Interviewer: How does a minibinder hold a patch of greasy side chains ringed by charges, many of them arginines? That is the problem on this actinomycete transcriptional regulatory protein.

The target sequence is: MLNAIESKVELIRWPVDAARRAACRDQGVMRLLVLEAGVEAPVCTDVREDWVRTPVSRSDLRARIDALRVKGSADFLPTVDPNGVLRYRRMSVVLSPTETDLVNRLAESFSHVVPREVLLEALSRTSQPSRNALDLHIMRIRRRVKPLDLALRTVWGRGYVMESADAAS

The starting binder is: SLPLLPKKHRRAVRKLIAEGASFNVILVQIQLLIIEYEQSGGELEEDEDDEDEEDATQAEFEAEVQNSPDFTQEEVNAIKAEVRGIQ

In silico complex, binder last:
Amino acid sequence: MLNAIESKVELIRWPVDAARRAACRDQGVMRLLVLEAGVEAPVCTDVREDWVRTPVSRSDLRARIDALRVKGSADFLPTVDPNGVLRYRRMSVVLSPTETDLVNRLAESFSHVVPREVLLEALSRTSQPSRNALDLHIMRIRRRVKPLDLALRTVWGRGYVMESADAAS
Amino acid sequence: SLPLLPKKHRRAVRKLIAEGASFNVILVQIQLLIIEYEQSGGELEEDEDDEDEEDATQAEFEAEVQNSPDFTQEEVNAIKAEVRGIQ
Repeated sequence: MLNAIESKVELIRWPVDAARRAACRDQGVMRLLVLEAGVEAPVCTDVREDWVRTPVSRSDLRARIDALRVKGSADFLPTVDPNGVLRYRRMSVVLSPTETDLVNRLAESFSHVVPREVLLEALSRTSQPSRNALDLHIMRIRRRVKPLDLALRTVWGRGYVMESADAAS
Repeated sequence: SLPLLPKKHRRAVRKLIAEGASFNVILVQIQLLIIEYEQSGGELEEDEDDEDEEDATQAEFEAEVQNSPDFTQEEVNAIKAEVRGIQ
């Protein structure tokens, strides 16, 4: 089951609900600004934001929603840049070099189990790996990514999976 | 009977009516909710905050729309048709 906030397009009356527009932007929520006649159209630089002017046909509205969902889906996966910055939706966190190596493996297989041995192999590049060292790094990563609404779930006997916090429950 | 707009969706429309939103805005809200319902395969998704609010029945919702001083009868009829899935 997907996160209802991520799958839902919020209706924002523009400009009456300007504060709600800002809140949705900060939360990465897809939204559609609804303009009445005479209102100057805003600039929507966020791929998760678009506008329509009333009246609008159901056909045109659906086309806008579909386009919004296509453009927004590119931010549905976590990414790690060369500087060790993990980004998910509209949030980011800086990772250590060791955390970056592990998270690269987890993010490459987002929502799928990464075997413990694969993660131990990633650790071997910097030090002699051990299960205790991996468990400590996993604990730290789990805490680090939680504010981004990412969960790092243990799959007993197998390994670990990085997934959205809503999918983890 | 015909499919009806889910309870959570009726609540969202009622909030816009209470806030004095125009007919055109309310119609867009109804259409948006229908589109999202169709795209989810008919599965109702709820925010965690919904459990505290009392839902109006479909009949109570339509009566509220009918009795609103802000809409013409033509507009009331259009809203009812959208909610009932006739358009």

Designer: Mainly through its second helix, which lies across the target's strands and one helix. All structures and binding changes here are computed predictions, not observations.

Interviewer: Binder Leu32 rests against target Val9, Leu11 and Ile65, while Gln87 grazes target Arg58. What is the expected affinity change for the L32R/Q87Y variant?

Designer: A large decrease, and no reliable bound structure emerges. Burying a charge among hydrophobic residues is the likely cause, though Tyr87 could contribute.

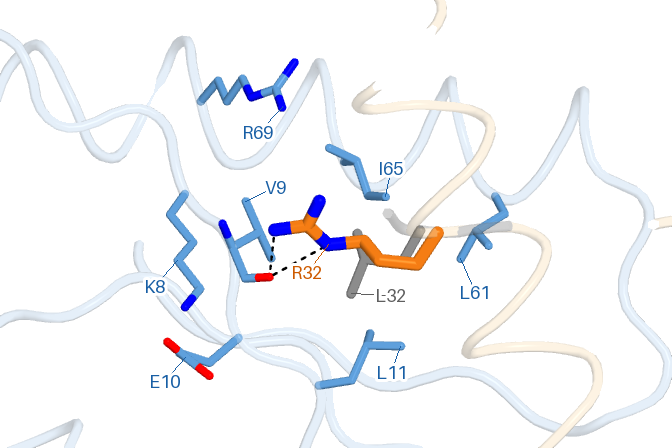
L32R near target Val9, Leu11 and Ile65, with the old side chain gray, the new one orange and target residues blue. Throughout, dashed lines are the polar contacts of just the one model drawn; the text follows the consensus of the predictions, so the two can differ.

Interviewer: Binder Glu36 touches target Val9, hydrogen-bonds to its backbone and pairs with Arg69. Ala78 has no stable contact. Tell me if E36L/A78Q compromises binding.

Designer: It doesn't; predicted binding strengthens, and this becomes the parent sequence. Leu36 lies against target Val9 and Arg69, while Gln78 stays clear. Leucine may cost less than a carboxylate to remove from water.

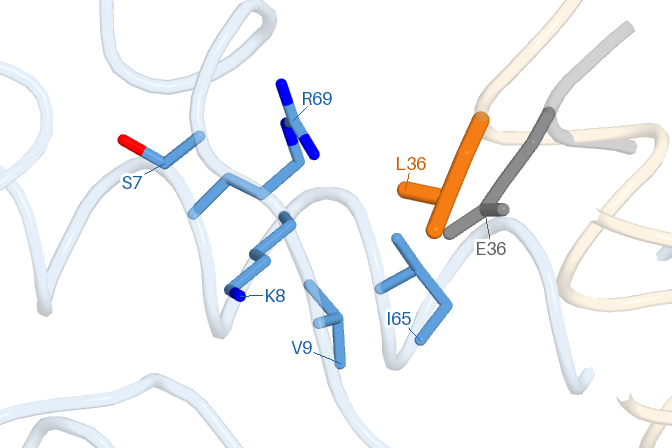
E36L beside target Val9 and Arg69.

Interviewer: Binder Leu16 touches target Arg13, and Gln29 touches target Leu11. L16I/Q29K: keep or toss, binding-wise?

Designer: Toss; modelled binding worsens. Lys29 still reaches Leu11, but Ile16 loses Arg13, and neighbouring contacts with target Arg13 and Glu36 disappear. Either change could be loosening that edge.

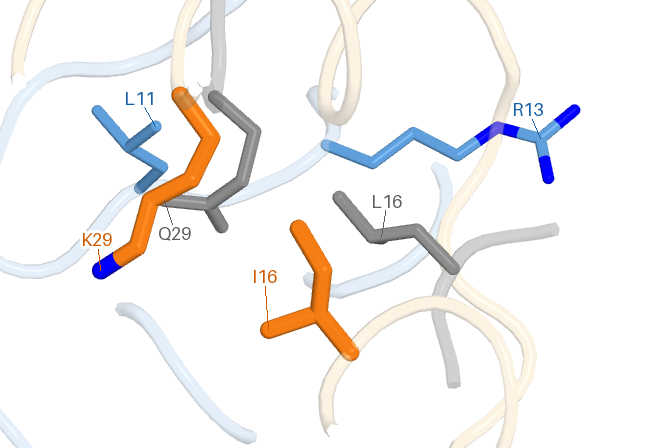
Q29K and L16I with target Leu11 and Arg13.

Interviewer: Binder Ile35 nestles against target Leu61, Arg62 and Ile65, and Glu82 pairs with target Arg58. Does I35A/E82L leave affinity intact?

Designer: No, predicted affinity drops sharply, leaving no trustworthy placement. Alanine probably leaves a hydrophobic gap, but Leu82 also forfeits a salt bridge.

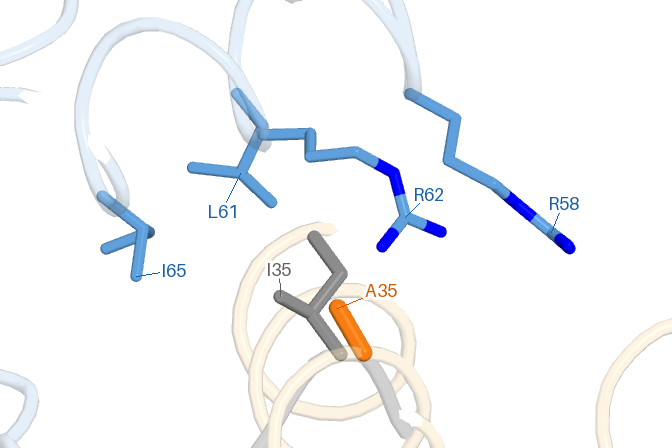
I35A overlaid on the parent's pose, near target Leu61, Arg62 and Ile65.

Interviewer: Binder Ser22 hydrogen-bonds to target Glu36, and Gln29 touches target Leu11. Suppose S22H/Q29Y were introduced. What would happen to binding?

Designer: It is predicted to weaken greatly. Tyr29 keeps Leu11, but His22 makes no lasting contact, binder Leu16 loses target Arg13, and Val25 loses target Glu36. The larger side chains may fit poorly here.

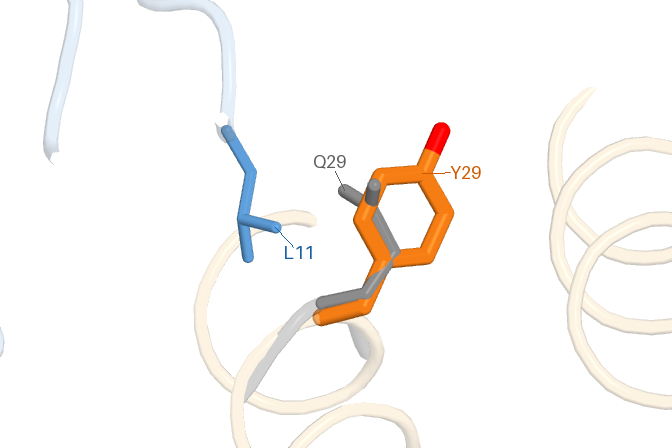
Q29Y beside target Leu11.

Interviewer: Binder His9 has no stable contact, and Leu32 sits against target Val9, Leu11 and Ile65. What is the expected affinity change for H9L/L32F?

Designer: An increase, so both enter the parent sequence. Leu9 stays clear. Phe32 keeps those partners and adds target Glu10, and binder Val28 gains target Val34 and Thr54. The ring plausibly fills the patch better, although binder Leu36 loses target Val9 and Glu82 loses its salt bridge.

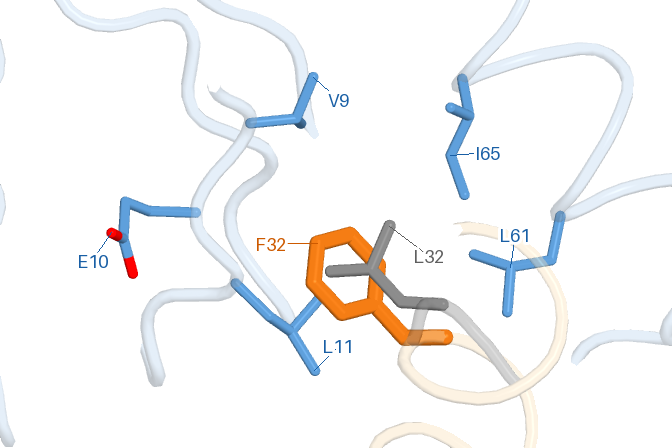
L32F among target Val9, Glu10, Leu11 and Ile65.

Interviewer: Binder Gln31 touches target Arg58, while Glu38 pairs with both Arg58 and Arg62. Tell me if Q31I/E38Q compromises binding.

Designer: Yes, in the prediction it does. Ile31 adds target Leu61, but Gln38 retains only a hydrogen bond to Arg62, and binder Val28 loses target Thr54. Lost charge or the branched isoleucine's fit could be responsible.

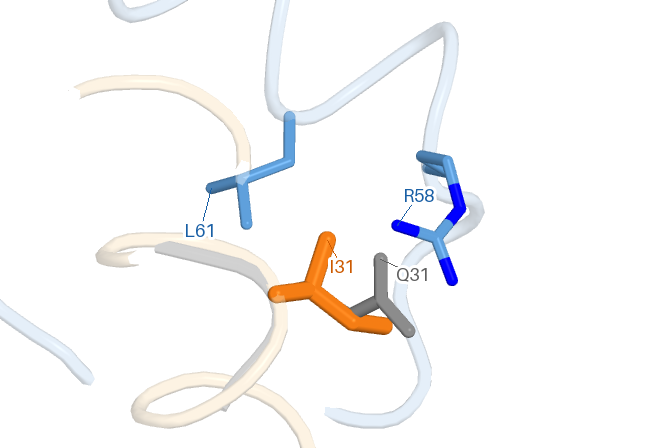
Q31I near target Arg58 and Leu61.

Interviewer: Binder Ala21 brushes target Arg13, and Gln39 hydrogen-bonds to target Asp66 and Arg69. A21M/Q39E: keep or toss?

Designer: Toss; computed binding is far worse. Met21 leans on Arg13, and Glu39 pairs with Arg69 but sits close to Asp66. Target Arg58 also swaps binder Glu38 for Glu82. I suspect repulsion from Asp66, which a neutral amide avoids.

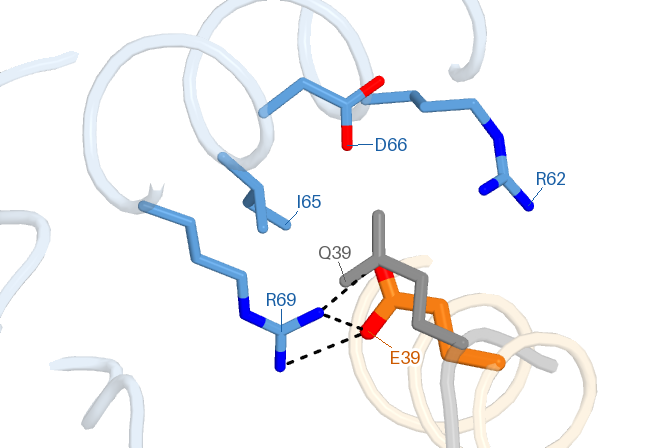
Q39E near target Asp66 and Arg69.

Interviewer: Binder Glu51 has no steady partner on the target. Does E51A leave affinity intact?

Designer: Yes, predicted affinity is intact. Ala51 makes no contact either, probably explaining the indifference. The parent sequence stays.

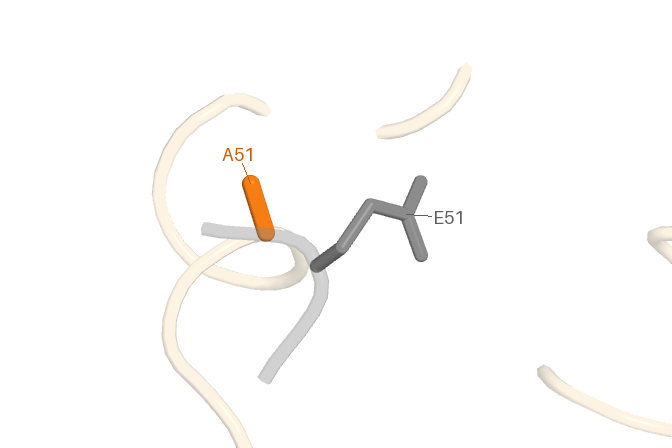
E51A, with no target residue close enough to draw.

Interviewer: Binder Glu19 forms a salt bridge with target Arg13. Suppose E19Q were introduced?

Designer: Little change is expected, so it isn't adopted. Gln19 hydrogen-bonds to Arg13 instead, suggesting the charge adds little.

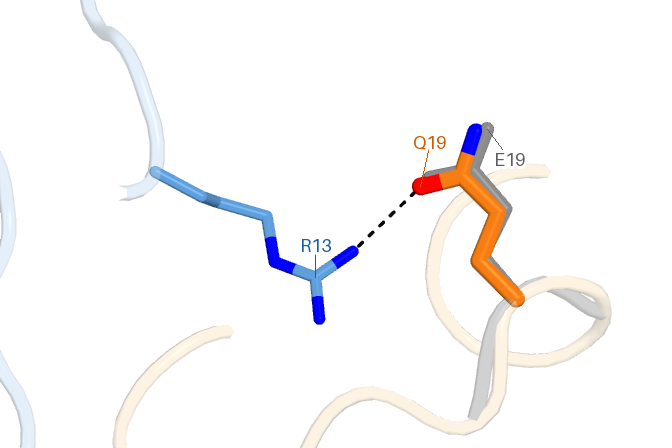
E19Q beside target Arg13.

Interviewer: Binder Asn24 lies against target Thr54. What is the expected affinity change for N24D?

Designer: None to speak of, and we retain asparagine. Similarly shaped Asp24 still touches Thr54. Binder Ser22 and Val25 lose target Glu36, Val28 loses Thr54, and binder Glu19 nears the like-charged target Asp17. The contacts don't explain why this costs so little.

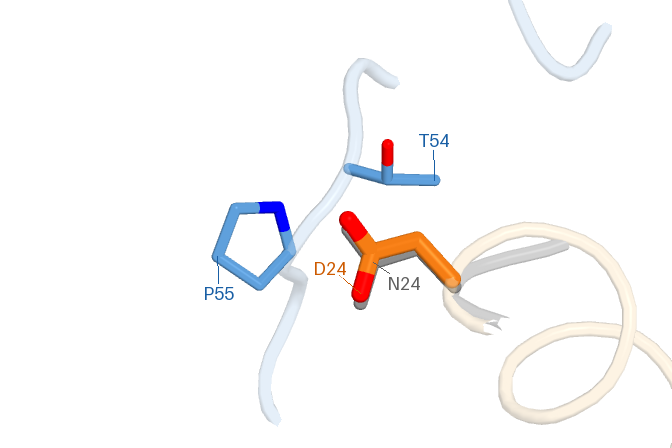
N24D near target Thr54 and Pro55.

Interviewer: Binder Phe32 covers target Val9, Glu10, Leu11 and Ile65, while Glu74 has no stable contact. Tell me if F32G/E74A compromises binding.

Designer: Yes, predicted binding suffers. Ala74 stays clear, and Gly32 only skims target Leu11, Leu61 and Ile65. Binder Leu36 regains target Val9, but Val28 loses Leu11. Glycine likely leaves the patch unfilled and the helix floppier.

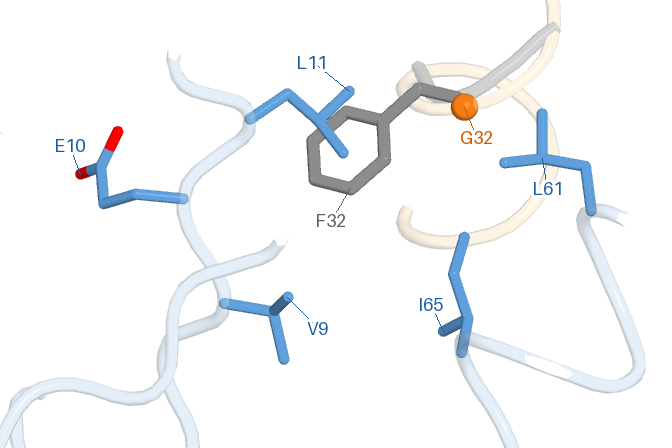
F32G facing target Val9, Leu11, Leu61 and Ile65.

Interviewer: Binder Glu19 pairs with target Arg13, and Glu38 with target Arg58 and Arg62. E19N/E38D: keep or toss?

Designer: Either; modelled binding is about the same, so the parent sequence stands. Asn19 hardly reaches Arg13, and Asp38 loses both partners, while binder Glu82 regains Arg58. These salt bridges seem dispensable or replaceable, so their loss alone may not explain Q31I/E38Q.

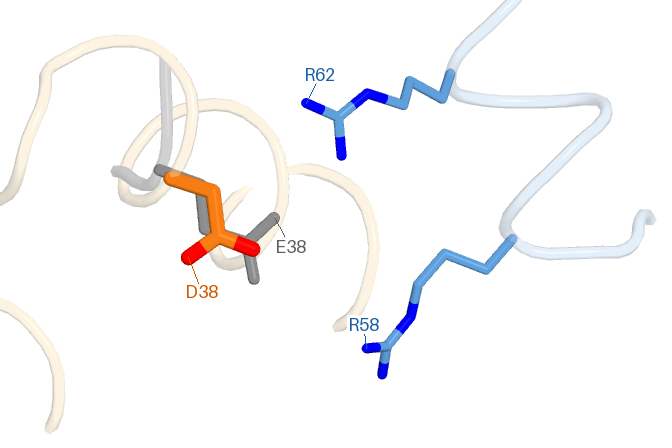
E38D near target Arg58 and Arg62.

Interviewer: Binder Glu43 sits in a loop with no lasting target contact. Does E43M leave affinity intact?

Designer: Yes, predicted affinity holds, and we retain glutamate. Met43 finds no stable partner, so its hydrophobicity apparently goes unused.

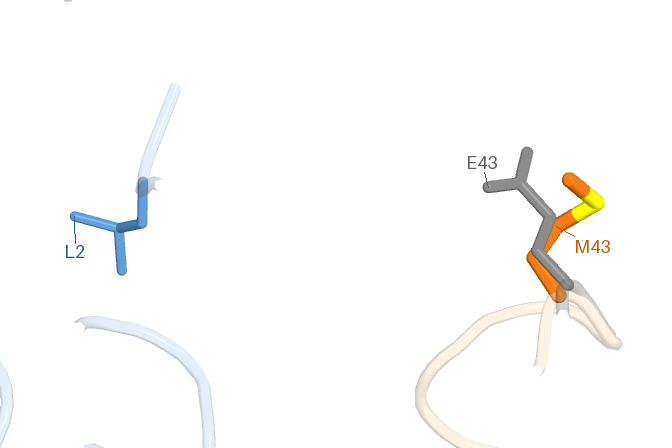
E43M near target Leu2.

Interviewer: Binder Pro6, in the first helix, has no steady target contact. Suppose P6F were introduced?

Designer: Binding is expected to improve, and it joins the parent sequence. Phe6 doesn't engage the target, but binder Glu82 gains a salt bridge and a backbone hydrogen bond with target Arg58. The effect may run through the binder's fold; the contacts don't show how.

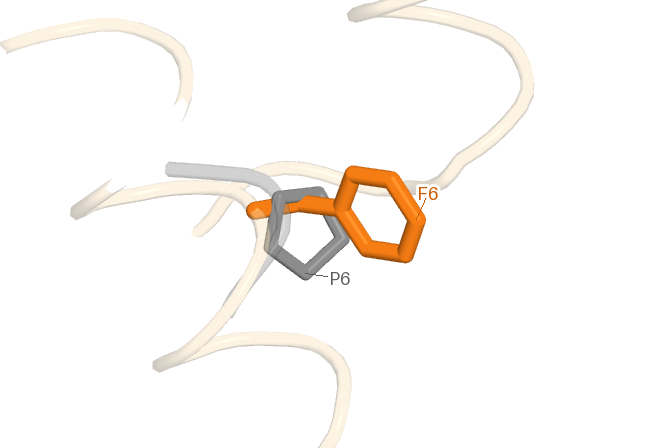
P6F, with no target residue close enough to draw.

Interviewer: Binder Ile35 contacts target Arg58, Leu61, Arg62 and Ile65, and Gly85 grazes Arg58. What is the expected affinity change for I35D/G85Y?

Designer: A large decrease. Asp35 pairs with Arg62 but abandons the hydrophobic contacts, and Tyr85 finds no partner. Binder Asn24 gains target Pro55, but Leu16 loses target Arg13, and Val28 loses target Leu11 and Thr54. As with alanine, losing isoleucine's nonpolar bulk is the probable cause.

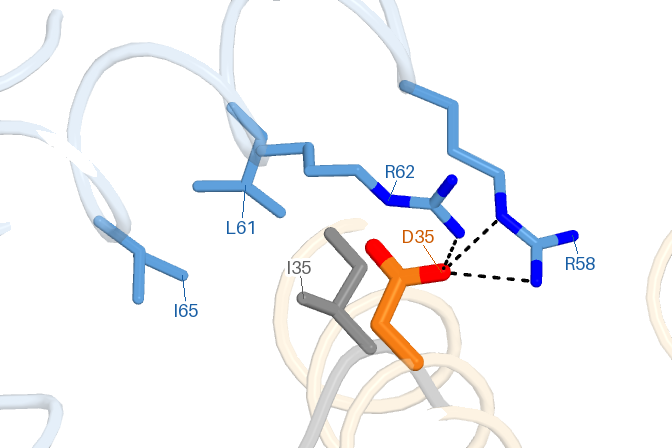
I35D among target Arg58, Leu61, Arg62 and Ile65.

Interviewer: Which design comes out best overall?

Designer: The one carrying P6F/H9L/L32F/E36L/A78Q, predicted to bind far better than the start, with a confidently modelled interface.

Its sequence is: SLPLLFKKLRRAVRKLIAEGASFNVILVQIQFLIILYEQSGGELEEDEDDEDEEDATQAEFEAEVQNSPDFTQEEVNQIKAEVRGIQ

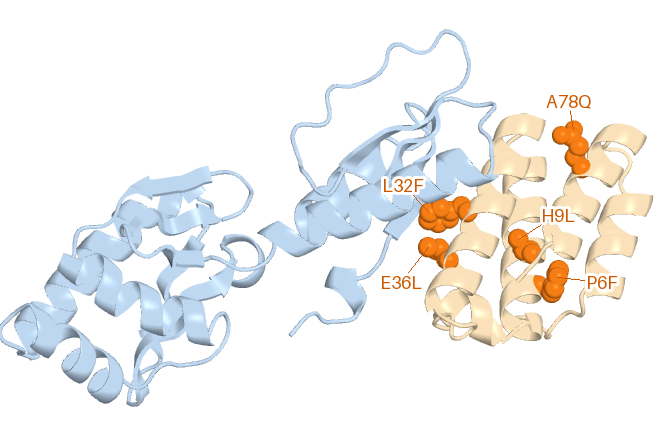
The final complex, with the target pale blue, the binder pale orange and side chains that differ from the start as orange spheres.

Interviewer: What does this target want from a binder?

Designer: The predictions favor a hydrophobic stripe of binder Val28, Phe32 and Ile35 over target Val9, Leu11, Leu61 and Ile65. Beside it they favor leucine at binder position 36 and neutral Gln39 between target Asp66 and Arg69, with Leu16, Ser22, Gln29 and Gln31 left alone. Binder Phe6 helps indirectly, while the salt bridges from Glu19 and Glu38 look negotiable. Most of these preferences come from paired changes, so they remain inferences. The predictions argue against charged or tiny side chains at binder positions 32 and 35, and against an acid facing target Asp66.